A nanobody against a Hyphomicrobiales response regulatory domain

The chemical problem at this site is to cover a mixed surface: nonpolar side chains on helices, bordered by charged groups and by both ends of the chain. The target is a response regulatory domain-containing protein from Hyphomicrobiales. Every structure and every verdict on binding here comes from calculation, with no experiment behind it.

Target sequence: MPRILVVDDEPLISMMVEDWLTELGCEVVGPVRSVADGIEFATAAALDGAILDIRLGDGDSYPLARALLSRGIPFAFATGQGDGGLEADFENQLILMKPFDFASVQDVVGKLLASQVTP

Starting nanobody: EVQLVESGGGLVQPGGSLRLSCTTSTSKVFIIEMGWYRQAPGKQRELVASITFDGDTNYADSMKGRFTISRDNARNTVFLEMNNLTTEDTAVYYCNAVLVLRRGETYDYWGQGTQVTVSS

The two are predicted to dock like this:
Amino acid sequence: MPRILVVDDEPLISMMVEDWLTELGCEVVGPVRSVADGIEFATAAALDGAILDIRLGDGDSYPLARALLSRGIPFAFATGQGDGGLEADFENQLILMKPFDFASVQDVVGKLLASQVTP
Amino acid sequence: EVQLVESGGGLVQPGGSLRLSCTTSTSKVFIIEMGWYRQAPGKQRELVASITFDGDTNYADSMKGRFTISRDNARNTVFLEMNNLTTEDTAVYYCNAVLVLRRGETYDYWGQGTQVTVSS
């Protein structure tokens, strides 16, 4: 099963995304709600992808995103405001717009996993 | 366990058309690519067409222009429209689904096959 890290500080969103990823046949890593709780997963866990909320209670998720980039692990940002304020290093990352549904999560996950299958 | 259910095969006259479909029996798997292969008596199984999750298609050269592959990601279903059939298209047609298990690891699932017979 593909392993997907989920980082979002809203419990209902985390639970919903976890349920949808499980239905899609993915294994959820976490979910976690902070940079502090997510950093060990982002730097060391076996991962096939990630979905990162941009804004967390302890700051933005960019430290997690940088760790994933350094490991070549694909990820998407979840946001309600589009890509406004994204740092230049992340301009080309996939965006999952809130509020999202099963179909939009399915589409993003498919794109993350397709980048791994195409050597 | 993933099971692939094929339908749409049968007997058709030369110049005729058939539409094959293939659906998974479960939604708890992520299928990154689906496709159709065929095997005629005494021959090796060969690609007919495949389609990725994001819609990129690949056709064997001899099928291009006559066959059309499409996919419904929400239902994990793949379709093959076959037009202008000839007796050389007679074969068992197999559905294939490619799952992503882990980063860099895939696993292929195969249907039991559906017979297509083109005969006058």
């Amino acid at each position: 099963m593909p392993r997907i890290l989920v980082v979002d500080d809203e419990p209902l969103i985390s639970m919903m995304v976890e349920d949808w990823l499980t239905e899609l046949g993915c294994e959820v890593v976490g979910p976690v709600r902070s940079v502090a709780d997510g950093i060990e997963f982002a730097t060391a866990a076996a991962l096939d992808g990630a979905i990162l909320d941009i804004r967390l209670g302890d700051g933005d998720s960019y430290p997690l995103a940088r760790a994933l980039l350094s490991r070549g692990i694909p990820f998407a940002f979840a946001t309600g405001q589009g890509d406004g304020g994204l740092e230049a290093d992340f301009e080309n990352q996939l965006i999952l717009m809130k509020p999202f549904d099963f179909a939009s999560v399915q589409d993003v996950v498919g794109k993350l996993l397709a980048s791994q299958v195409t050597p | 366990e993933v099971q692939l259910v094929e339908s749409g095969g049968g007997l058709v006259q030369p110049g005729g058309s058939l539409r094959l479909s293939c659906t998974t029996s479960t939604s708890k798997v992520f299928i990154i690519e689906m496709g159709w292969y065929r095997q005629a008596p005494g021959k090796q199984r060969e690609l007919v067409a495949s389609i990725t999750f994001d819609g990129d298609t690949n056709y064997a050269d001899s099928m291009k222009g006559r066959f059309t592959i499409s996919r419904d990601n929400a239902r994990n279903t793949v379709f093959l429209e076959m037009n202008n059939l000839t007796t050389e298209d007679t074969a068992v047609y197999y559905c294939n689904a490619v799952l992503v298990l882990r980063r860099g690891e895939t696993y292929d699932y195969w249907g039991q096959g559906t017979q297509v017979t083109v005969s006058s």

Numbering is sequential along each chain, not by an antibody scheme. Initially, the binder's CDR1 lies against target L24 and the helix carrying G110 and L113, CDR2 meets that helix near D107, and CDR3 reaches target M1, D48 and V117. Each new design is made from, and compared with, the best so far, called the working design.

1. Substituting F to I at position 30 and I to V at position 32 raises predicted affinity. In CDR1, I30 keeps target L24, V109 and L113 but gives up G110 and a backbone hydrogen bond to L24. V32 holds L113 and A114 and trades G110 for V117. Binder R102 loses both its salt bridge to target D48 and its proximity to the like-charged R3. Smaller branched side chains may sit better on this helix, though neither is tested alone. Both carry forward.

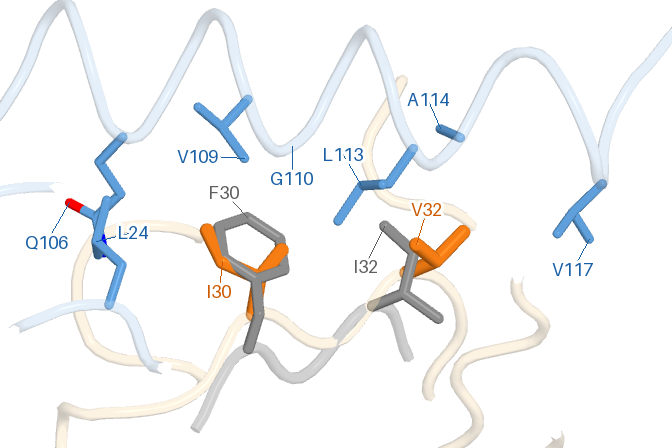
F to I at position 30 and I to V at position 32 near target L24, L113 and V117, with old side chains gray, new ones orange and target residues blue. Each close-up shows one of several predicted models, with close polar atoms joined by dashes; some don't hold up in repeat predictions, and the text doesn't count them.

2. With V to I at position 29 and L to I at position 101, the modelled interaction gets stronger. I29 only grazes target E23 and L24, while CDR3's I101 brushes M1, P2 and D48, where leucine packed against the last two. These light contacts explain little. The benefit may be indirect, since binder I30 recovers its backbone hydrogen bond to L24 and binder R103 gains a bond to the backbone of target R71. This becomes the working design.

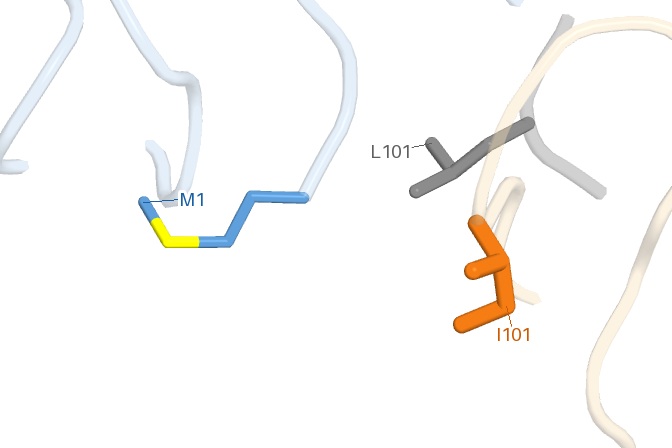
L to I at position 101 beside target M1, with the old binder laid onto the new pose.

3. The substitution F to R at position 53 underperforms in silico. The CDR2 phenylalanine lay across target D107, G110 and K111. Arginine keeps the last two and forms a salt bridge with D107, but CDR1 rearranges: I29 gains a hydrogen bond to target Q106, while I30 picks up V109 and loses Q106, G110 and its bond to L24. An exposed ion pair seems poor compensation for a flat ring over glycine, so F53 stays.

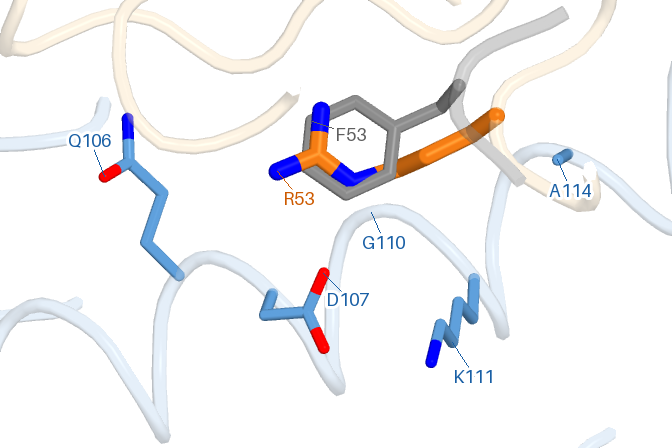
F to R at position 53, with target D107, G110 and K111.

4. Predicted affinity falls sharply with I to L at position 101 and R to L at position 102. The original residues only skimmed the target, I101 at M1, P2 and D48 and R102 at D48. The variant has no reliable pose to explain the drop, and neither substitution is kept.

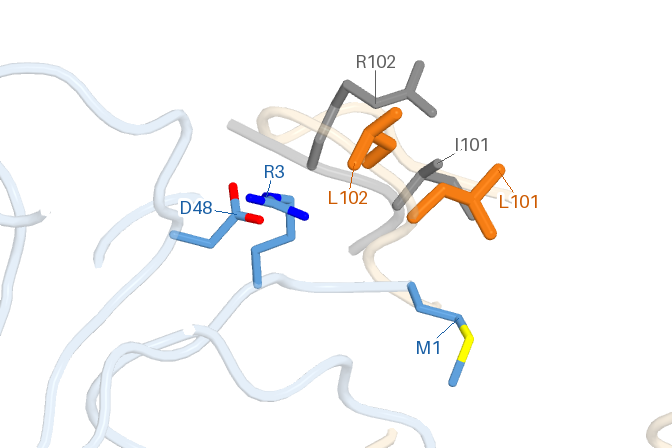
I to L at position 101 and R to L at position 102, near target M1, R3 and D48.

5. Changing K to L at position 28 is predicted to destabilize the complex severely. This CDR1 lysine packs against target E23 and forms a salt bridge with it, which leucine cannot do. The variant cannot be placed with confidence, but the missing charge is a plausible cause. K28 remains.

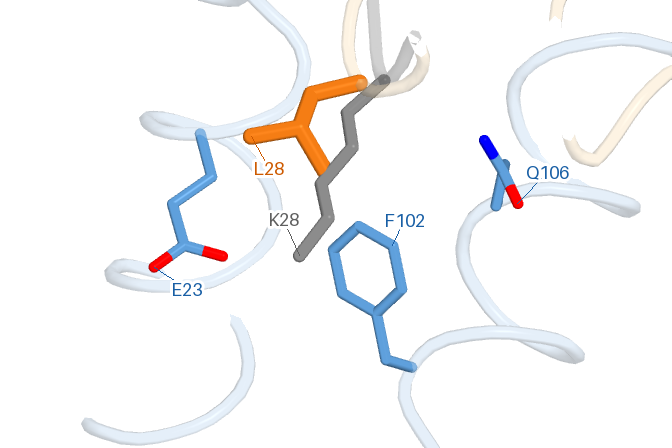
K to L at position 28, with target E23, F102 and Q106.

6. A design with I to M at position 29 and V to W at position 32 underperforms by a wide margin in silico. I29 had little contact with target E23 and L24, whereas V32 fitted against L113, A114 and V117. An indole may be too large there, but with two substitutions and no dependable pose, that is conjecture. Both are dropped.

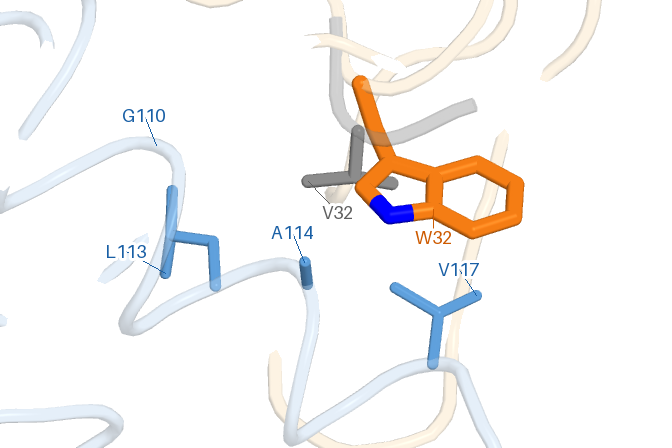
V to W at position 32, facing target L113, A114 and V117.

7. The substitution V to L at position 100 outperforms the working design in silico. In CDR3, valine touched target P2 and L113; leucine keeps L113 and exchanges P2 for Q116. Its extra reach probably suits the end of this helix, even though binder K28 loses its packing against target E23. L100 is adopted.

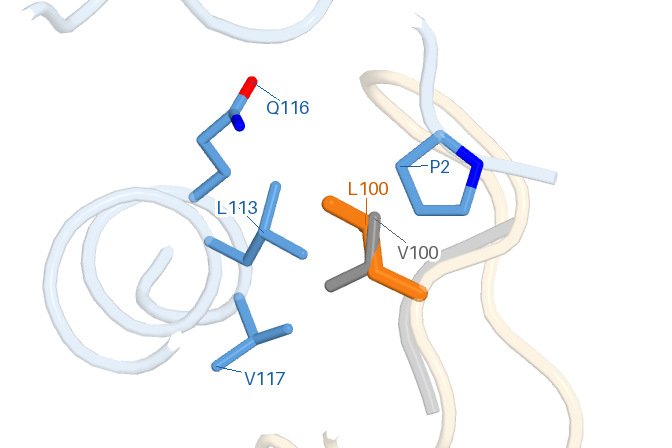
V to L at position 100, among target P2, L113 and Q116.

8. Replacing E with L at position 33 is predicted to stabilize the complex. The CDR1 glutamate had no consistent partner, but leucine packs against target P119. Binder T52 and N58 join it there, N58 also hydrogen bonding to the proline's backbone. Removing the charge appears to create a nonpolar seat for the ring, although P119 ends the modelled chain and may be mobile. L33 carries forward.

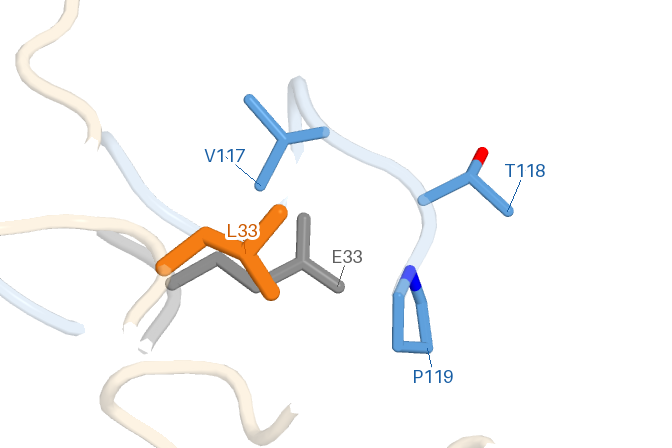
E to L at position 33, beside target V117, T118 and P119.

9. With T to V at position 57 and N to V at position 58, predicted affinity is essentially unchanged. Position 57 loses its faint contact with target P119, and V58 packs against the proline without the asparagine's hydrogen bond. That bond therefore looks dispensable, at least in this pairing. The working design stands.

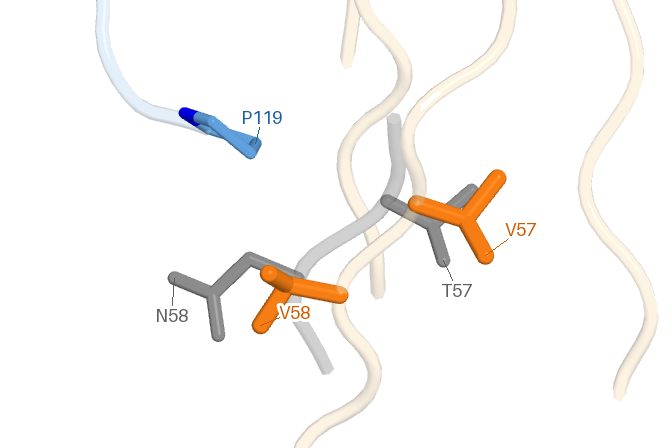
T to V at position 57 and N to V at position 58, near target P119.

10. The modelled interaction gets weaker on reverting L to V at position 100. Valine touches target P2 and Q116 but misses L113. Binder I30 also loses its backbone bond to L24, and binder F53 its contact with Q106. As in design 7, the longer side chain seems to fit the helix better, and L100 stays.

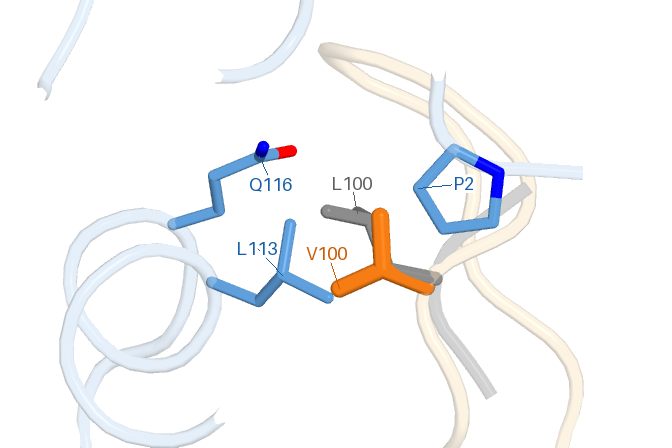
L to V at position 100, with target P2, L113 and Q116.

11. Substituting R to Y at position 102 leaves the modelled interaction about as strong as before. Arginine hardly reached target D48, and tyrosine instead rests against target R3. This position apparently needs no positive charge, but the ring brings no clear benefit, so R102 is retained.

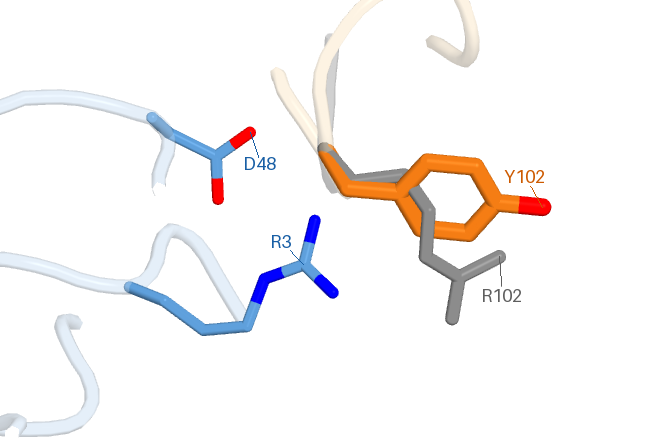
R to Y at position 102, with target R3 and D48.

12. Combining N to F at position 58 with I to L at position 101 makes predicted affinity fall steeply. N58 had bonded to and packed against target P119, and I101 had a backbone hydrogen bond to target M1. No credible pose emerges. Phenylalanine might crowd the proline, but leucine at 101 also featured in design 4; since the starting nanobody accommodates that leucine, blame remains unassigned. Neither is kept.

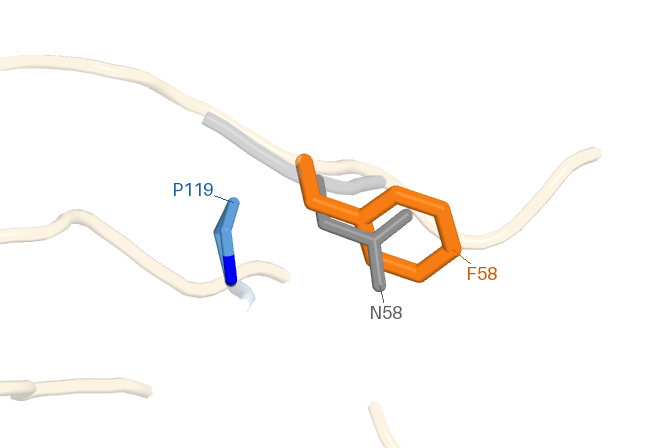
N to F at position 58 near target P119, with the variant laid onto the earlier design's pose.

13. The substitution I to Y at position 30 is predicted to destabilize the complex. Tyrosine keeps target L24, Q106, G110 and L113, adds C26 and V109, and hydrogen bonds to the Q106 backbone. However, the backbone bond to L24 disappears, binder S27 and F53 lose Q106, and binder K28 loses target F102. The ring seems to make its contacts by displacing its neighbours, so I30 stays.

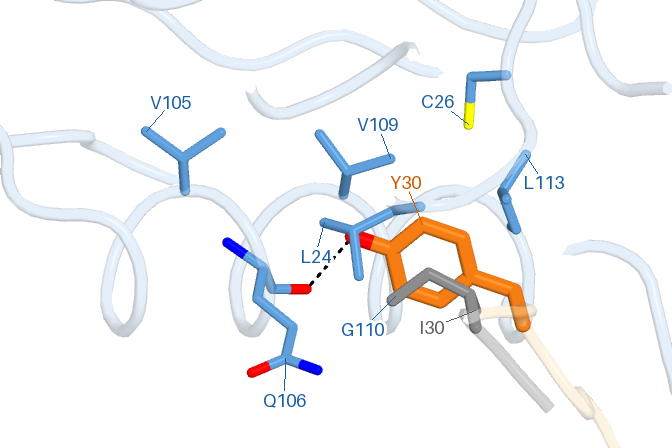
I to Y at position 30, among target L24, C26, Q106 and L113.

14. With L to W at position 33, the modelled interaction gets much weaker. Tryptophan keeps target P119 and adds V117, and binder R103 gains a hydrogen bond to target Q116. Yet binder T52 and N58 both lose P119, suggesting that the indole pushes the proline out of its shared seat. L33 remains.

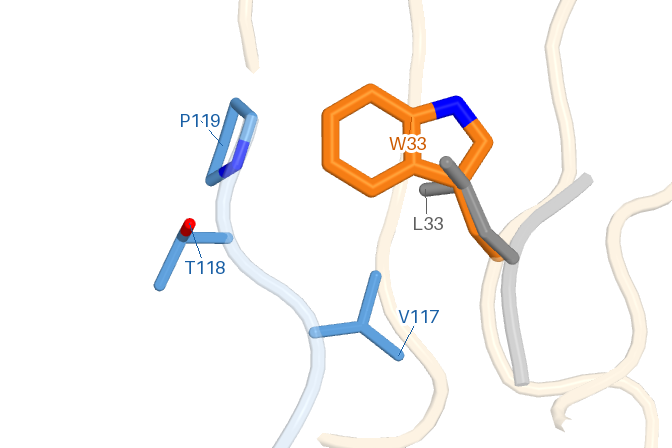
L to W at position 33, against target V117 and P119.

15. Changing K to L at position 28, now in the updated working design, underperforms heavily in silico. Lysine's salt bridge to target E23 and its packing on E23 and F102 give way to a contact with L24. Binder I29 takes over the backbone bond to L24 from I30, and binder S27 loses its bond to target Q106. The salt bridge may hold CDR1 in register, which would also fit design 5. K28 is kept.

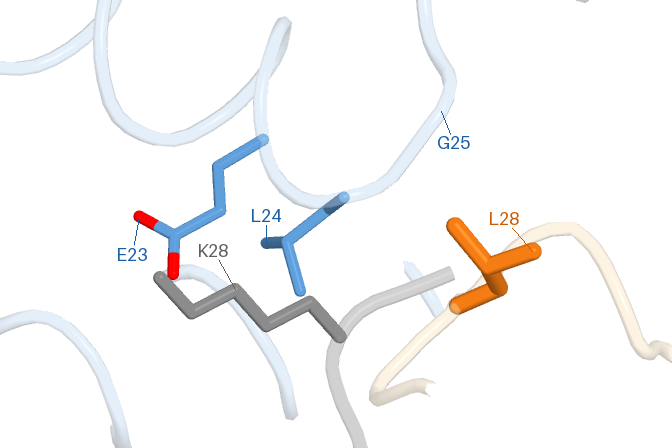
K to L at position 28 near target E23 and L24, with the old binder laid onto the new pose.

16. Together, L to G at position 33 and I to P at position 101 lower predicted affinity drastically. Glycine removes the side chain that met target P119, and proline has no amide hydrogen and restricts the backbone that bonded to target M1. Either could matter, but no trustworthy pose is available, and both are discarded.

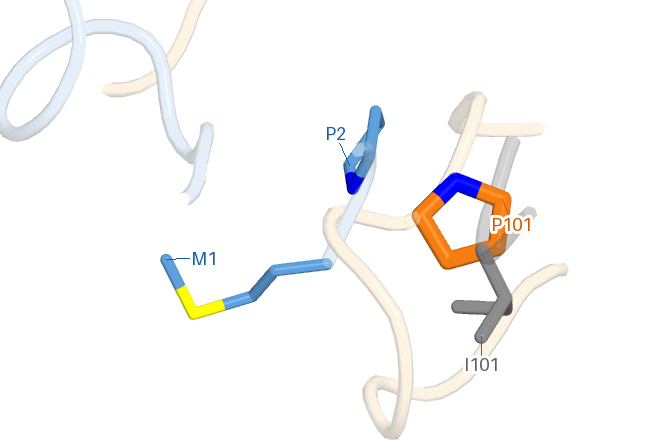
I to P at position 101 near target M1 and P2, with the variant laid onto the earlier design's pose.

The best overall is design 8, which carries I29, I30, V32, L33, L100 and I101. It far outperforms the starting nanobody in silico, and its interface is modelled with confidence.

Final nanobody: EVQLVESGGGLVQPGGSLRLSCTTSTSKIIIVLMGWYRQAPGKQRELVASITFDGDTNYADSMKGRFTISRDNARNTVFLEMNNLTTEDTAVYYCNAVLLIRRGETYDYWGQGTQVTVSS

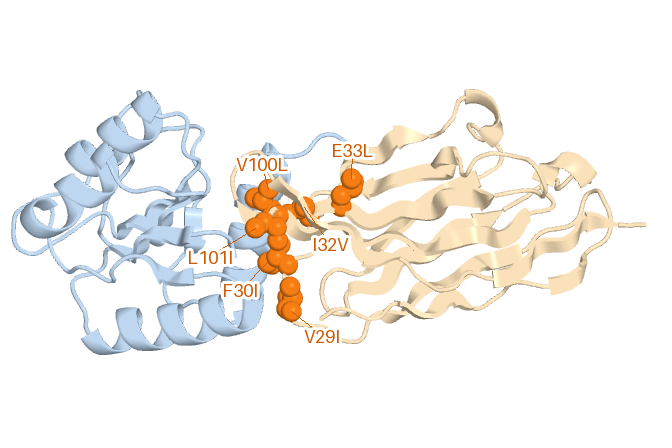
The whole final complex, with the target pale blue, the binder pale orange and side chains that differ from the start as orange spheres.

For this target, the predictions favor moderately sized aliphatic side chains along the helix bearing L113: isoleucine at binder position 30, valine at 32 and leucine at 100. They also favor leucine at 33, cradling target P119 with binder T52 and N58, lysine at 28 opposite target E23, and phenylalanine over arginine at 53, above target G110. Backbone hydrogen bonds from binder S27, I30, I101 and R103 to target Q106, L24, M1 and D48, respectively, complete the modelled interface. Positions 57, 58 and 102 show some tolerance. The things to avoid are loss of the charge at 28 and large aromatics at 30, 33 and possibly 32; at 30 and 33, their extra contacts come at the expense of those made by neighbouring residues.